Biochemist: The target is a leucine rich repeat variant from Pseudomonadota.

Target sequence: MIHSAEEFIALRDSDNKEEYDRSAFEEAPLAVWRDLIQRYPDYRRWVAHNKTVPVEILAELCNYGPDIRQFVATKRRLSRELFILLSQDPAATVRQSIAANKKTPLDILQSLAKDEDADIADSATRNAGKRSCGANGLLSARK

Starting binder: QLEEITEKDINKMLDLIKDIAKKYGEEAGKKAEKIAKKLVASKDKNEFYYYYNLMFNALKDEVDPEDIFDLLEDLLQ

This is the structural model for those sequences.
Amino acid sequence: MIHSAEEFIALRDSDNKEEYDRSAFEEAPLAVWRDLIQRYPDYRRWVAHNKTVPVEILAELCNYGPDIRQFVATKRRLSRELFILLSQDPAATVRQSIAANKKTPLDILQSLAKDEDADIADSATRNAGKRSCGANGLLSARK
Amino acid sequence: QLEEITEKDINKMLDLIKDIAKKYGEEAGKKAEKIAKKLVASKDKNEFYYYYNLMFNALKDEVDPEDIFDLLEDLLQ
Repeated sequence: MIHSAEEFIALRDSDNKEEYDRSAFEEAPLAVWRDLIQRYPDYRRWVAHNKTVPVEILAELCNYGPDIRQFVATKRRLSRELFILLSQDPAATVRQSIAANKKTPLDILQSLAKDEDADIADSATRNAGKRSCGANGLLSARK
Repeated sequence: QLEEITEKDINKMLDLIKDIAKKYGEEAGKKAEKIAKKLVASKDKNEFYYYYNLMFNALKDEVDPEDIFDLLEDLLQ
């Protein structure tokens, strides 16, 4: 377990693979994640990169601009509420990440298939097709 | 050139690309490698968003975005 923001930073900045891997895979207390987000803006992207980071910390990261939200939108472990919120983001890069995300719920992909941005709509349609292909989606996609 | 590309940098990149190719196929791995070589050669952390968007646009239909994000973060290590 990582016990401080400074420990996380030292592990993340290390050239040692074992230390770097600890920054990506180890848990930390909520207070440590919040301290990183507040005092160390340059490390916010790497908080999002951590495989154990709680969904509530991912939600807090959404307050720090579309560039960070774009990376939060790539995470497989989003809550349904975050999938909805990020699918309606004013930034096209954020919505595009949700449209391509492997875990985006089908109903949200169906809404994104109607997005005003044609690239987002195409990505959401393709991703939804991969979810639906067992029934008759593949046959429908080629007709 | 401000820094030399080390053998460690190249080997790390190739290991990460090998994982992409194993999971998503050799064509996805080749696309990822081409862009990753440019990032490693530049070593400019300020260009992360440029290279991420370049790789994302090339691979989003084949590779899950979280794996693209992770690849680029690991390359900057």

Structural biologist: None of these binders has been made or tested, so every structure and binding effect is a prediction.

Biochemist: The binder's Asp74, in helix 4, hydrogen-bonds to the target's Tyr20. Is Asp74 to Gln affinity-enhancing, affinity-reducing or neutral?

Structural biologist: Affinity-enhancing, as predicted, so this variant becomes the current lead. Gln74 makes no steady contact, but the binder's Phe48 now packs against the target's Trp46, and its Glu73 against the target's Arg12, while losing a salt bridge to Arg45. Removing a charge from this acidic helix may help it settle.

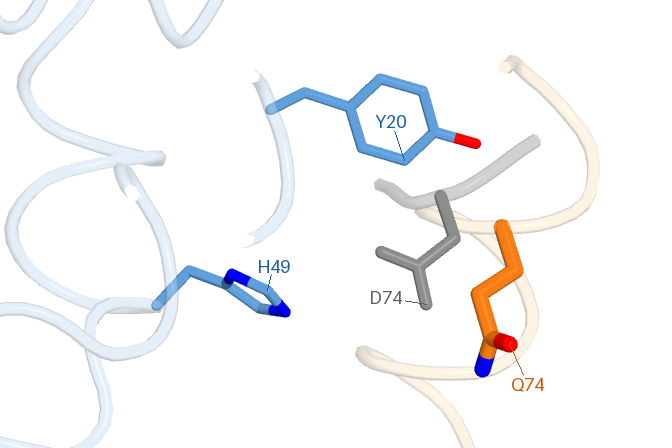
Asp74 to Gln near the target's Tyr20 and His49, with the old side chain gray, the new one orange and target residues blue. Throughout, dashed lines are the polar contacts of just the one model drawn; the text counts only contacts that most of the models share.

Biochemist: The binder's Glu73 pairs with the target's Arg12 and touches Trp46 and His49. Would skipping Glu73 to Val mean missing a better binder?

Structural biologist: No, predicted binding is about the same, and the current lead stays. Valine gives up the salt bridge but still rests on both rings, suggesting that packing matters more here than charge.

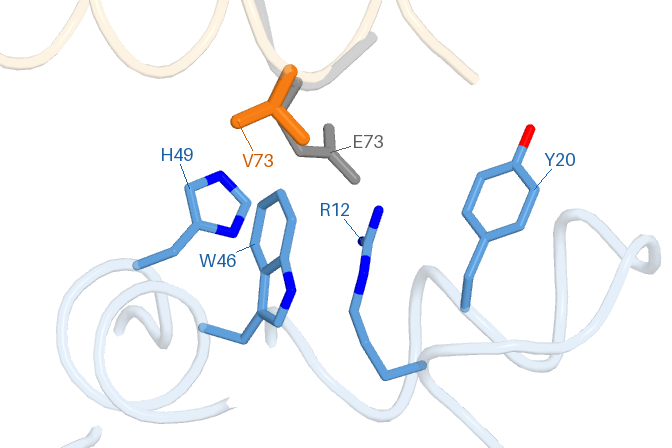
Glu73 to Val beside the target's Arg12, Trp46 and His49.

Biochemist: Phe69, also in the binder's helix 4, lies against the target's Arg45, His49 and Phe71. Would Phe69 to Met make the complex more or less stable?

Structural biologist: Much less stable in the model, so it is set aside. Methionine keeps only Phe71, and the binder's Phe48 loses Trp46. In this setting, a flexible chain probably covers the patch less well than a flat ring.

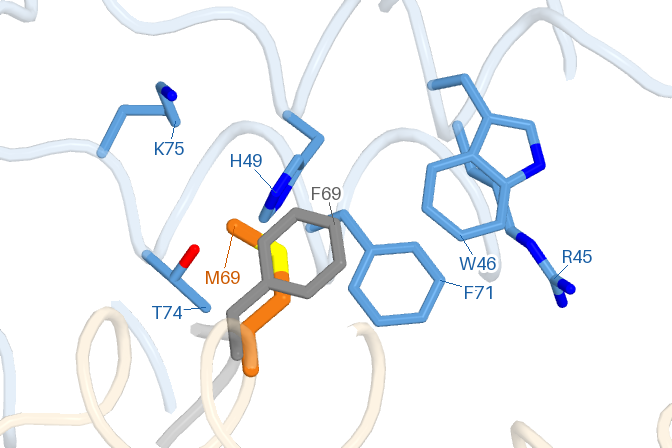
Phe69 to Met among the target's Arg45, His49 and Phe71.

Biochemist: What is the expected outcome of Lys23 to Glu, Glu66 to Met, Phe69 to Asn and Gln77 to Asn together? Besides Phe69's contacts, Lys23 sits near the target's Arg76, Glu66 forms salt bridges with its Lys51, Lys75 and Arg76, and Gln77 touches its Tyr20.

Structural biologist: Probably greatly diminished binding, with no reliable placement on the target. Losing both a well-paired acid and an aromatic ring is a plausible cause, though the mutations can't be judged separately.

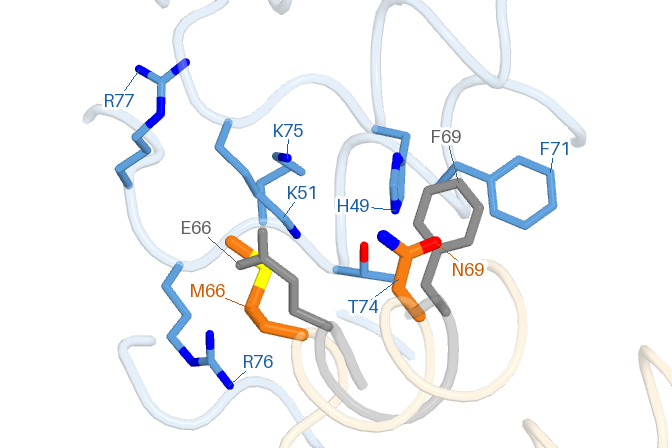
Glu66 to Met and Phe69 to Asn, laid onto the earlier pose near the target's Lys51, Phe71, Lys75 and Arg76.

Biochemist: Is the binder improved by Lys12 to Arg and Ile17 to Val, combined with Phe69 to Met and Glu73 to Val? In helix 1, Lys12 only grazes the target's Tyr20, and Ile17 has no steady contact.

Structural biologist: It appears so in the prediction, and all four join Gln74 in the current lead. The binder's Arg12 hydrogen-bonds to the target's Tyr20, while Val17 stays off the interface. Met69 again touches Phe71, and Val73 touches Trp46 and His49. The binder's Tyr52 and Glu66 also gain contacts with the target's Thr74. No one mutation can take the credit, but since Met69 alone does badly, its effect seems to depend on context.

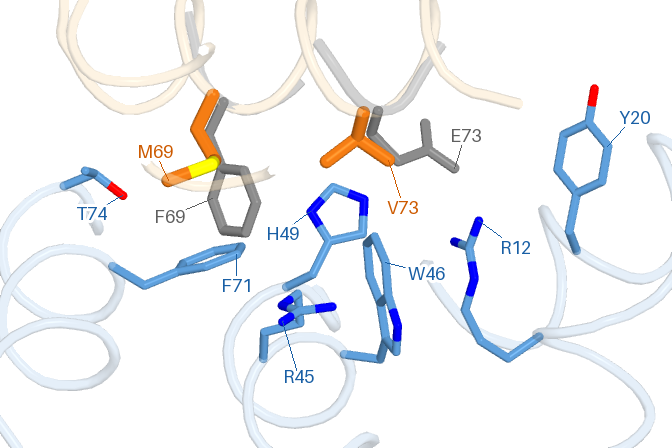
Glu73 to Val and Phe69 to Met facing the target's Trp46, His49 and Phe71.

Biochemist: In helix 3, Phe48 contacts the target's Arg45, Trp46 and Phe71, and Phe56 its Gln96, Ser97 and Ala100. The binder's Lys60 lies near the target's Arg126, and its Asp67 pairs with Arg76. How would you categorise Phe48 to Leu, Phe56 to Tyr, Lys60 to Arg and Asp67 to Leu together?

Structural biologist: Strongly affinity-reducing, by prediction, and no dependable complex emerges. Altering two packing rings while removing a salt bridge may disturb too much at once. The current lead stands.

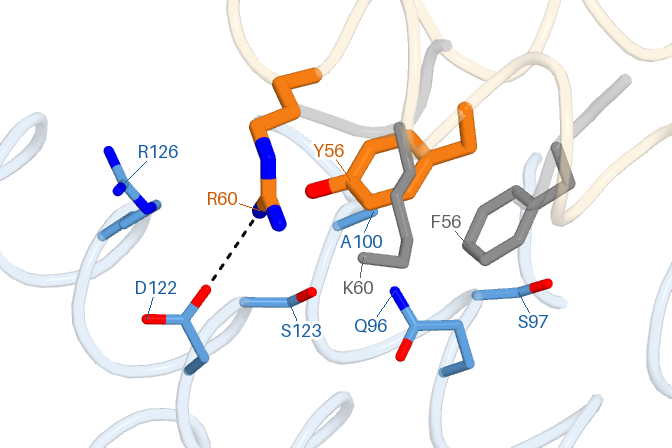
Phe56 to Tyr and Lys60 to Arg near the target's Gln96, Ala100 and Arg126.

Biochemist: Leu76, in the binder's helix 4, has no steady target contact. Would I miss a better binder by dropping Leu76 to Ala?

Structural biologist: No, drop it; predicted binding declines sharply. Alanine doesn't reach the target either, and the binder's Phe48 loses the target's Arg45. The leucine may brace the binder's own helices, though the contacts can't establish that.

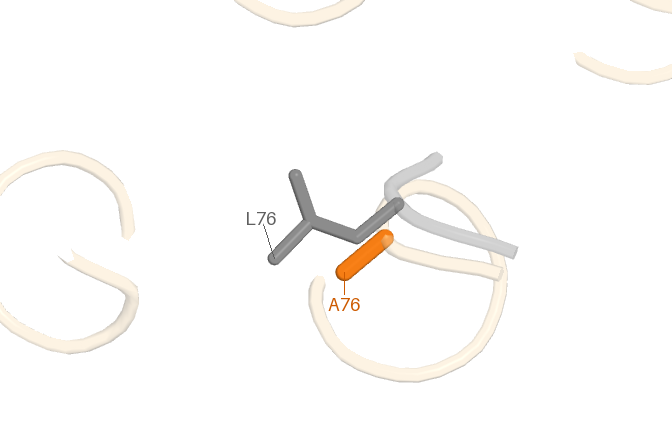
Leu76 to Ala, with no target residue close enough to draw.

Biochemist: Val63, in the loop before helix 4, is also clear of the target. What does Val63 to Leu do to the complex's stability?

Structural biologist: The modelled complex is less stable, so valine stays. Leu63 makes no steady contact, but the target's Ser97 now touches the binder's Pro65 instead of Phe56, and the hydrogen bond to its Tyr20 goes. A larger side chain may nudge the loop.

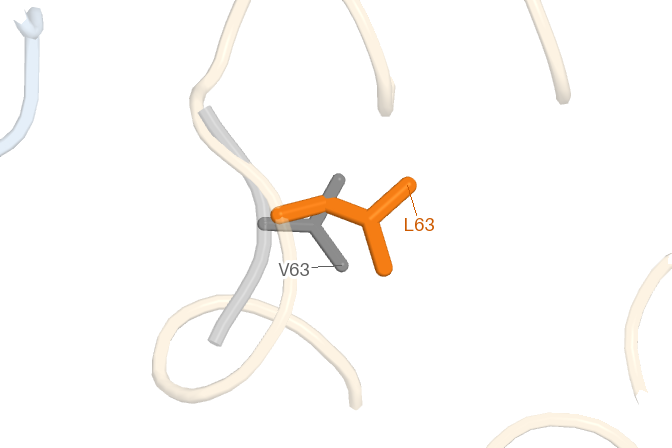
Val63 to Leu, with no target residue nearby.

Biochemist: The binder's Glu66 pairs with the target's Lys51, Lys75 and Arg76, and hydrogen-bonds to the backbone at Thr74 and Arg76. What do you expect from Glu66 to Ala?

Structural biologist: Probably much weaker binding, so we keep glutamate. Alanine holds none of those contacts, the binder shifts, and its Phe48 leaves the target's Arg45 and Phe71. An acid in this positive cluster apparently anchors the whole arrangement.

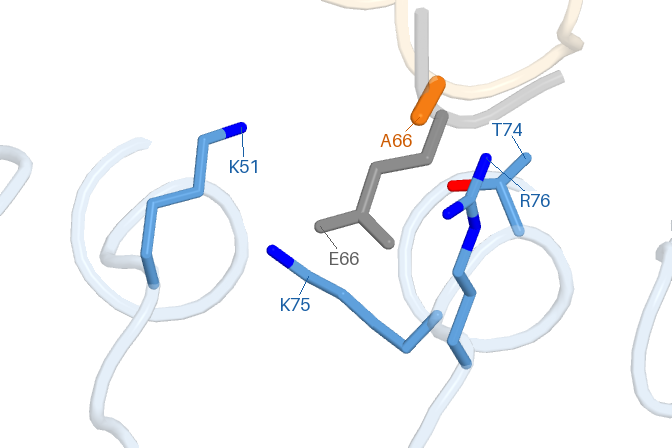
Glu66 to Ala beside the target's Lys51, Thr74, Lys75 and Arg76.

Biochemist: Ala28, in the binder's helix 2, makes no steady contact with the target. Is Ala28 to Leu an improvement?

Structural biologist: It appears not; predicted binding worsens greatly, and alanine stays. The contacts are unchanged and don't explain it. Leucine might crowd the binder's own fold.

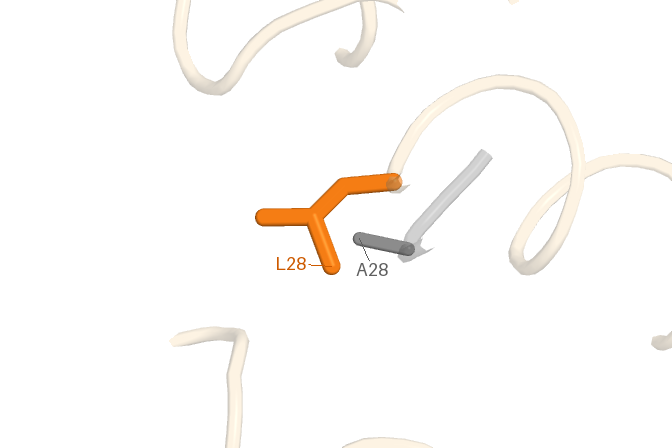
Ala28 to Leu, with no target residue in range.

Biochemist: Categorise Glu4 to Pro, Tyr49 to Asn, Pro65 to Val and Met69 back to Phe, as one variant. Glu4 is off the interface, Tyr49 rests on the target's Asp67 and Phe71, Pro65 on its Thr74, Ala100 and Asn101, and Met69 on its Phe71.

Structural biologist: Predicted to be strongly affinity-reducing, so none is kept. Pro4 remains out of contact, Val65 keeps proline's partners, and Phe69 touches the target's His49, Phe71 and Thr74. Asn49 hydrogen-bonds to the target's Asp67 and Gln70 but leaves Phe71, and several hydrogen bonds elsewhere disappear. Losing the tyrosine ring or the proline's rigidity could be responsible.

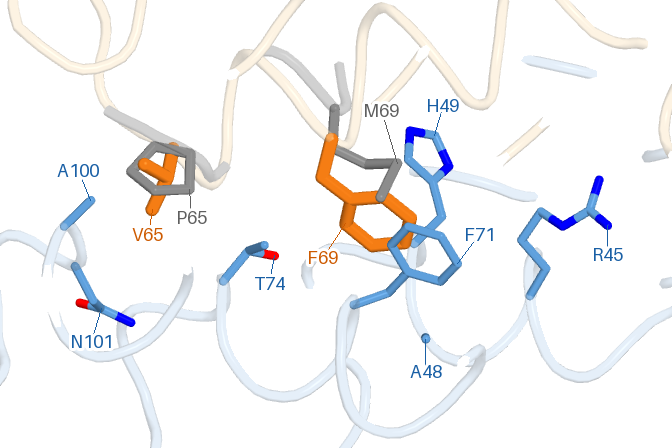
Pro65 to Val and Met69 to Phe near the target's His49, Phe71, Thr74 and Ala100.

Biochemist: Back to the binder's Glu66, with its salt bridges and backbone hydrogen bonds. Is Glu66 to Pro worth keeping on the panel?

Structural biologist: No, computed binding falls steeply, and the model finds no convincing way to dock it. Like alanine, proline offers the basic cluster no charge, and it also lacks a backbone NH to donate a hydrogen bond.

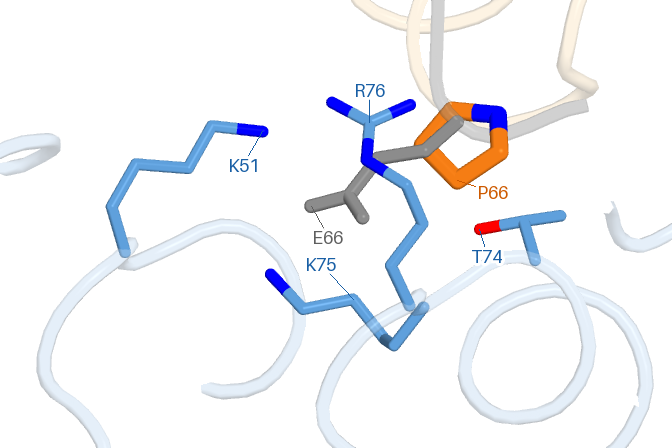
Glu66 to Pro, laid onto the earlier pose by the target's Lys51, Lys75 and Arg76.

Biochemist: Would the binder's Arg12 to His, Tyr49 to Asn, Phe56 to Leu and Pro65 to Asn give a more or less stable complex? On the target, those residues contact Tyr20, Asp67 and Phe71, Gln96 to Ala100, and Thr74, Ala100 and Asn101, respectively.

Structural biologist: Far less stable, the model says, so the current lead holds. His12 only brushes the target's Tyr20, Asn49 turns to its Gln70 and Thr93, and Leu56 keeps just Gln96. Asn65 retains Thr74 and Ala100 and bonds to Ser97's backbone. The binder shifts, and its Phe48 loses the target's Arg45 and Phe71. New polar contacts seem not to replace the lost ring packing.

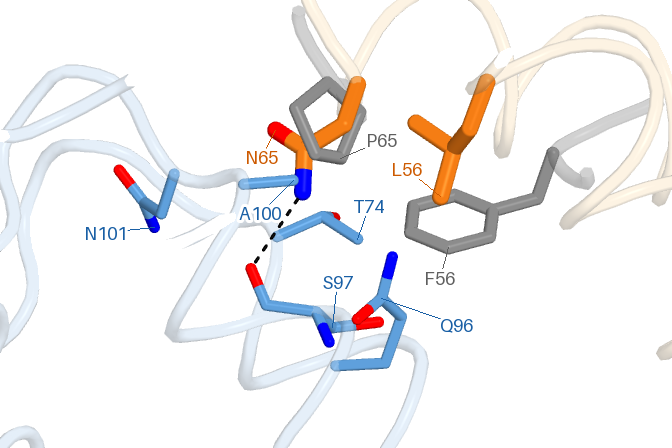
Pro65 to Asn and Phe56 to Leu near the target's Thr74, Gln96, Ser97 and Ala100.

Biochemist: Ala36, in the binder's helix 2, has no steady target contact. What is the expected outcome of Ala36 to Gly?

Structural biologist: Probably unchanged binding, and it isn't adopted. Glycine makes no contact either. The binder's Arg12 loses its bond to the target's Tyr20, and its Tyr49 loses Phe71, suggesting that neither contact is essential.

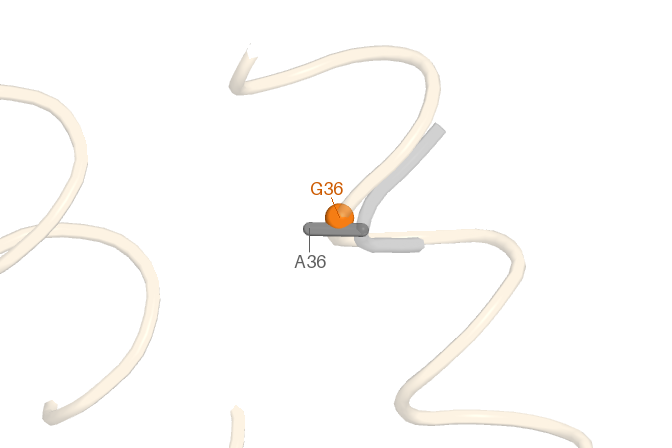
Ala36 to Gly, with no target residue close by.

Biochemist: Do Phe48 to Tyr, Tyr49 to Gln, Asp64 to Glu and Asp70 to Leu improve the binder? Both rings touch the target's Phe71, Asp64 pairs with its Arg76 and bonds to its Lys102 backbone, and Asp70 pairs with its Lys51.

Structural biologist: It appears not; predicted binding is far worse, with no trustworthy binding geometry, so these are discarded. Leucine can't form a salt bridge, and glutamate may be too long for Asp64's contacts, but the blame can't be divided.

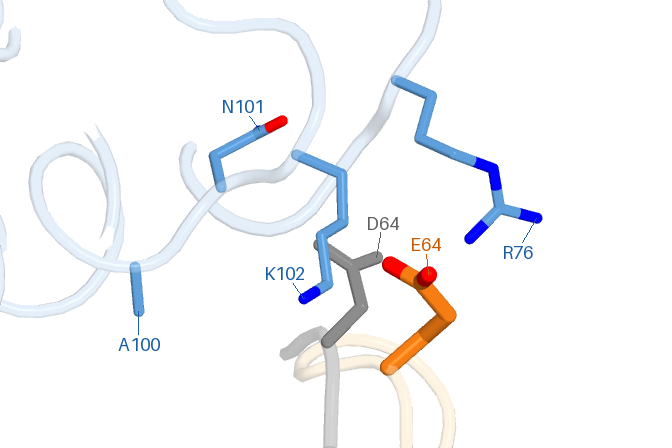
Asp64 to Glu near the target's Arg76 and Lys102.

Biochemist: Lys22, in the binder's helix 1, doesn't steadily touch the target. Which category fits Lys22 to Glu?

Structural biologist: Affinity-reducing in the prediction, so lysine stays. Glu22 finds no partner, and the binder loses some contact with the target's Tyr20, Phe71 and Arg76. Much of that also happens with Gly36 at no cost, so the cause is unclear.

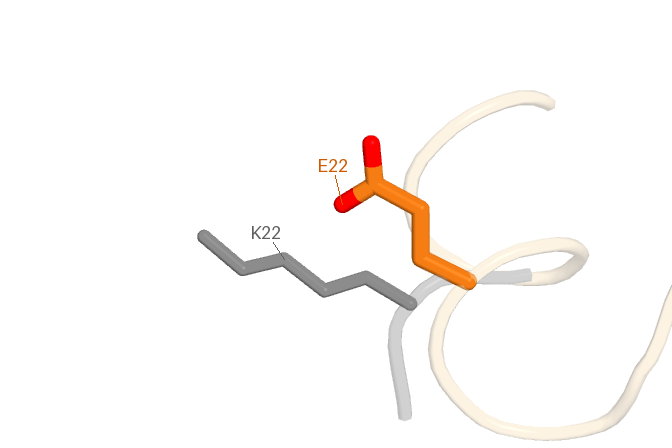
Lys22 to Glu, with no target residue near enough to show.

Biochemist: Which design comes out best overall?

Structural biologist: The one carrying Lys12 to Arg, Ile17 to Val, Phe69 to Met, Glu73 to Val and Asp74 to Gln, predicted to bind far better than the start.

Final binder: QLEEITEKDINRMLDLVKDIAKKYGEEAGKKAEKIAKKLVASKDKNEFYYYYNLMFNALKDEVDPEDIMDLLVQLLQ

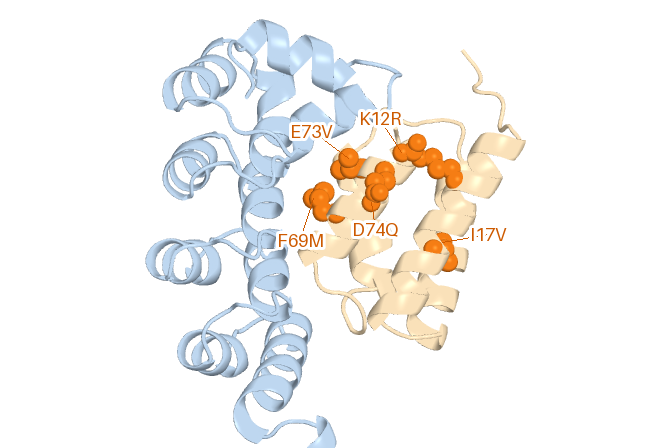
The whole final complex, with the target pale blue, the binder pale orange and side chains that differ from the start as orange spheres.

Biochemist: So what does this target want from a binder?

Structural biologist: The predictions favor acids facing its basic patch, most clearly Glu66 against the target's Lys51, Lys75 and Arg76, supported by the binder's Asp64, Asp67 and Asp70. They also favor keeping the binder's aromatic Phe48 and Tyr49 around the target's Phe71, Tyr52 by Thr74, and Phe56 and compact Pro65 by Ala100, though the evidence there comes from contacts and combined mutations.

Binder position 69 suits a large hydrophobic side chain, with methionine succeeding only alongside other mutations. Positions 73 and 74 need no charge, and arginine at 12 can reach the target's Tyr20. The predictions argue against removing Glu66's charge, swapping interface rings for small polar groups, or assuming that residues off the interface, such as the binder's Lys22, Ala28, Val63 and Leu76, are free to change.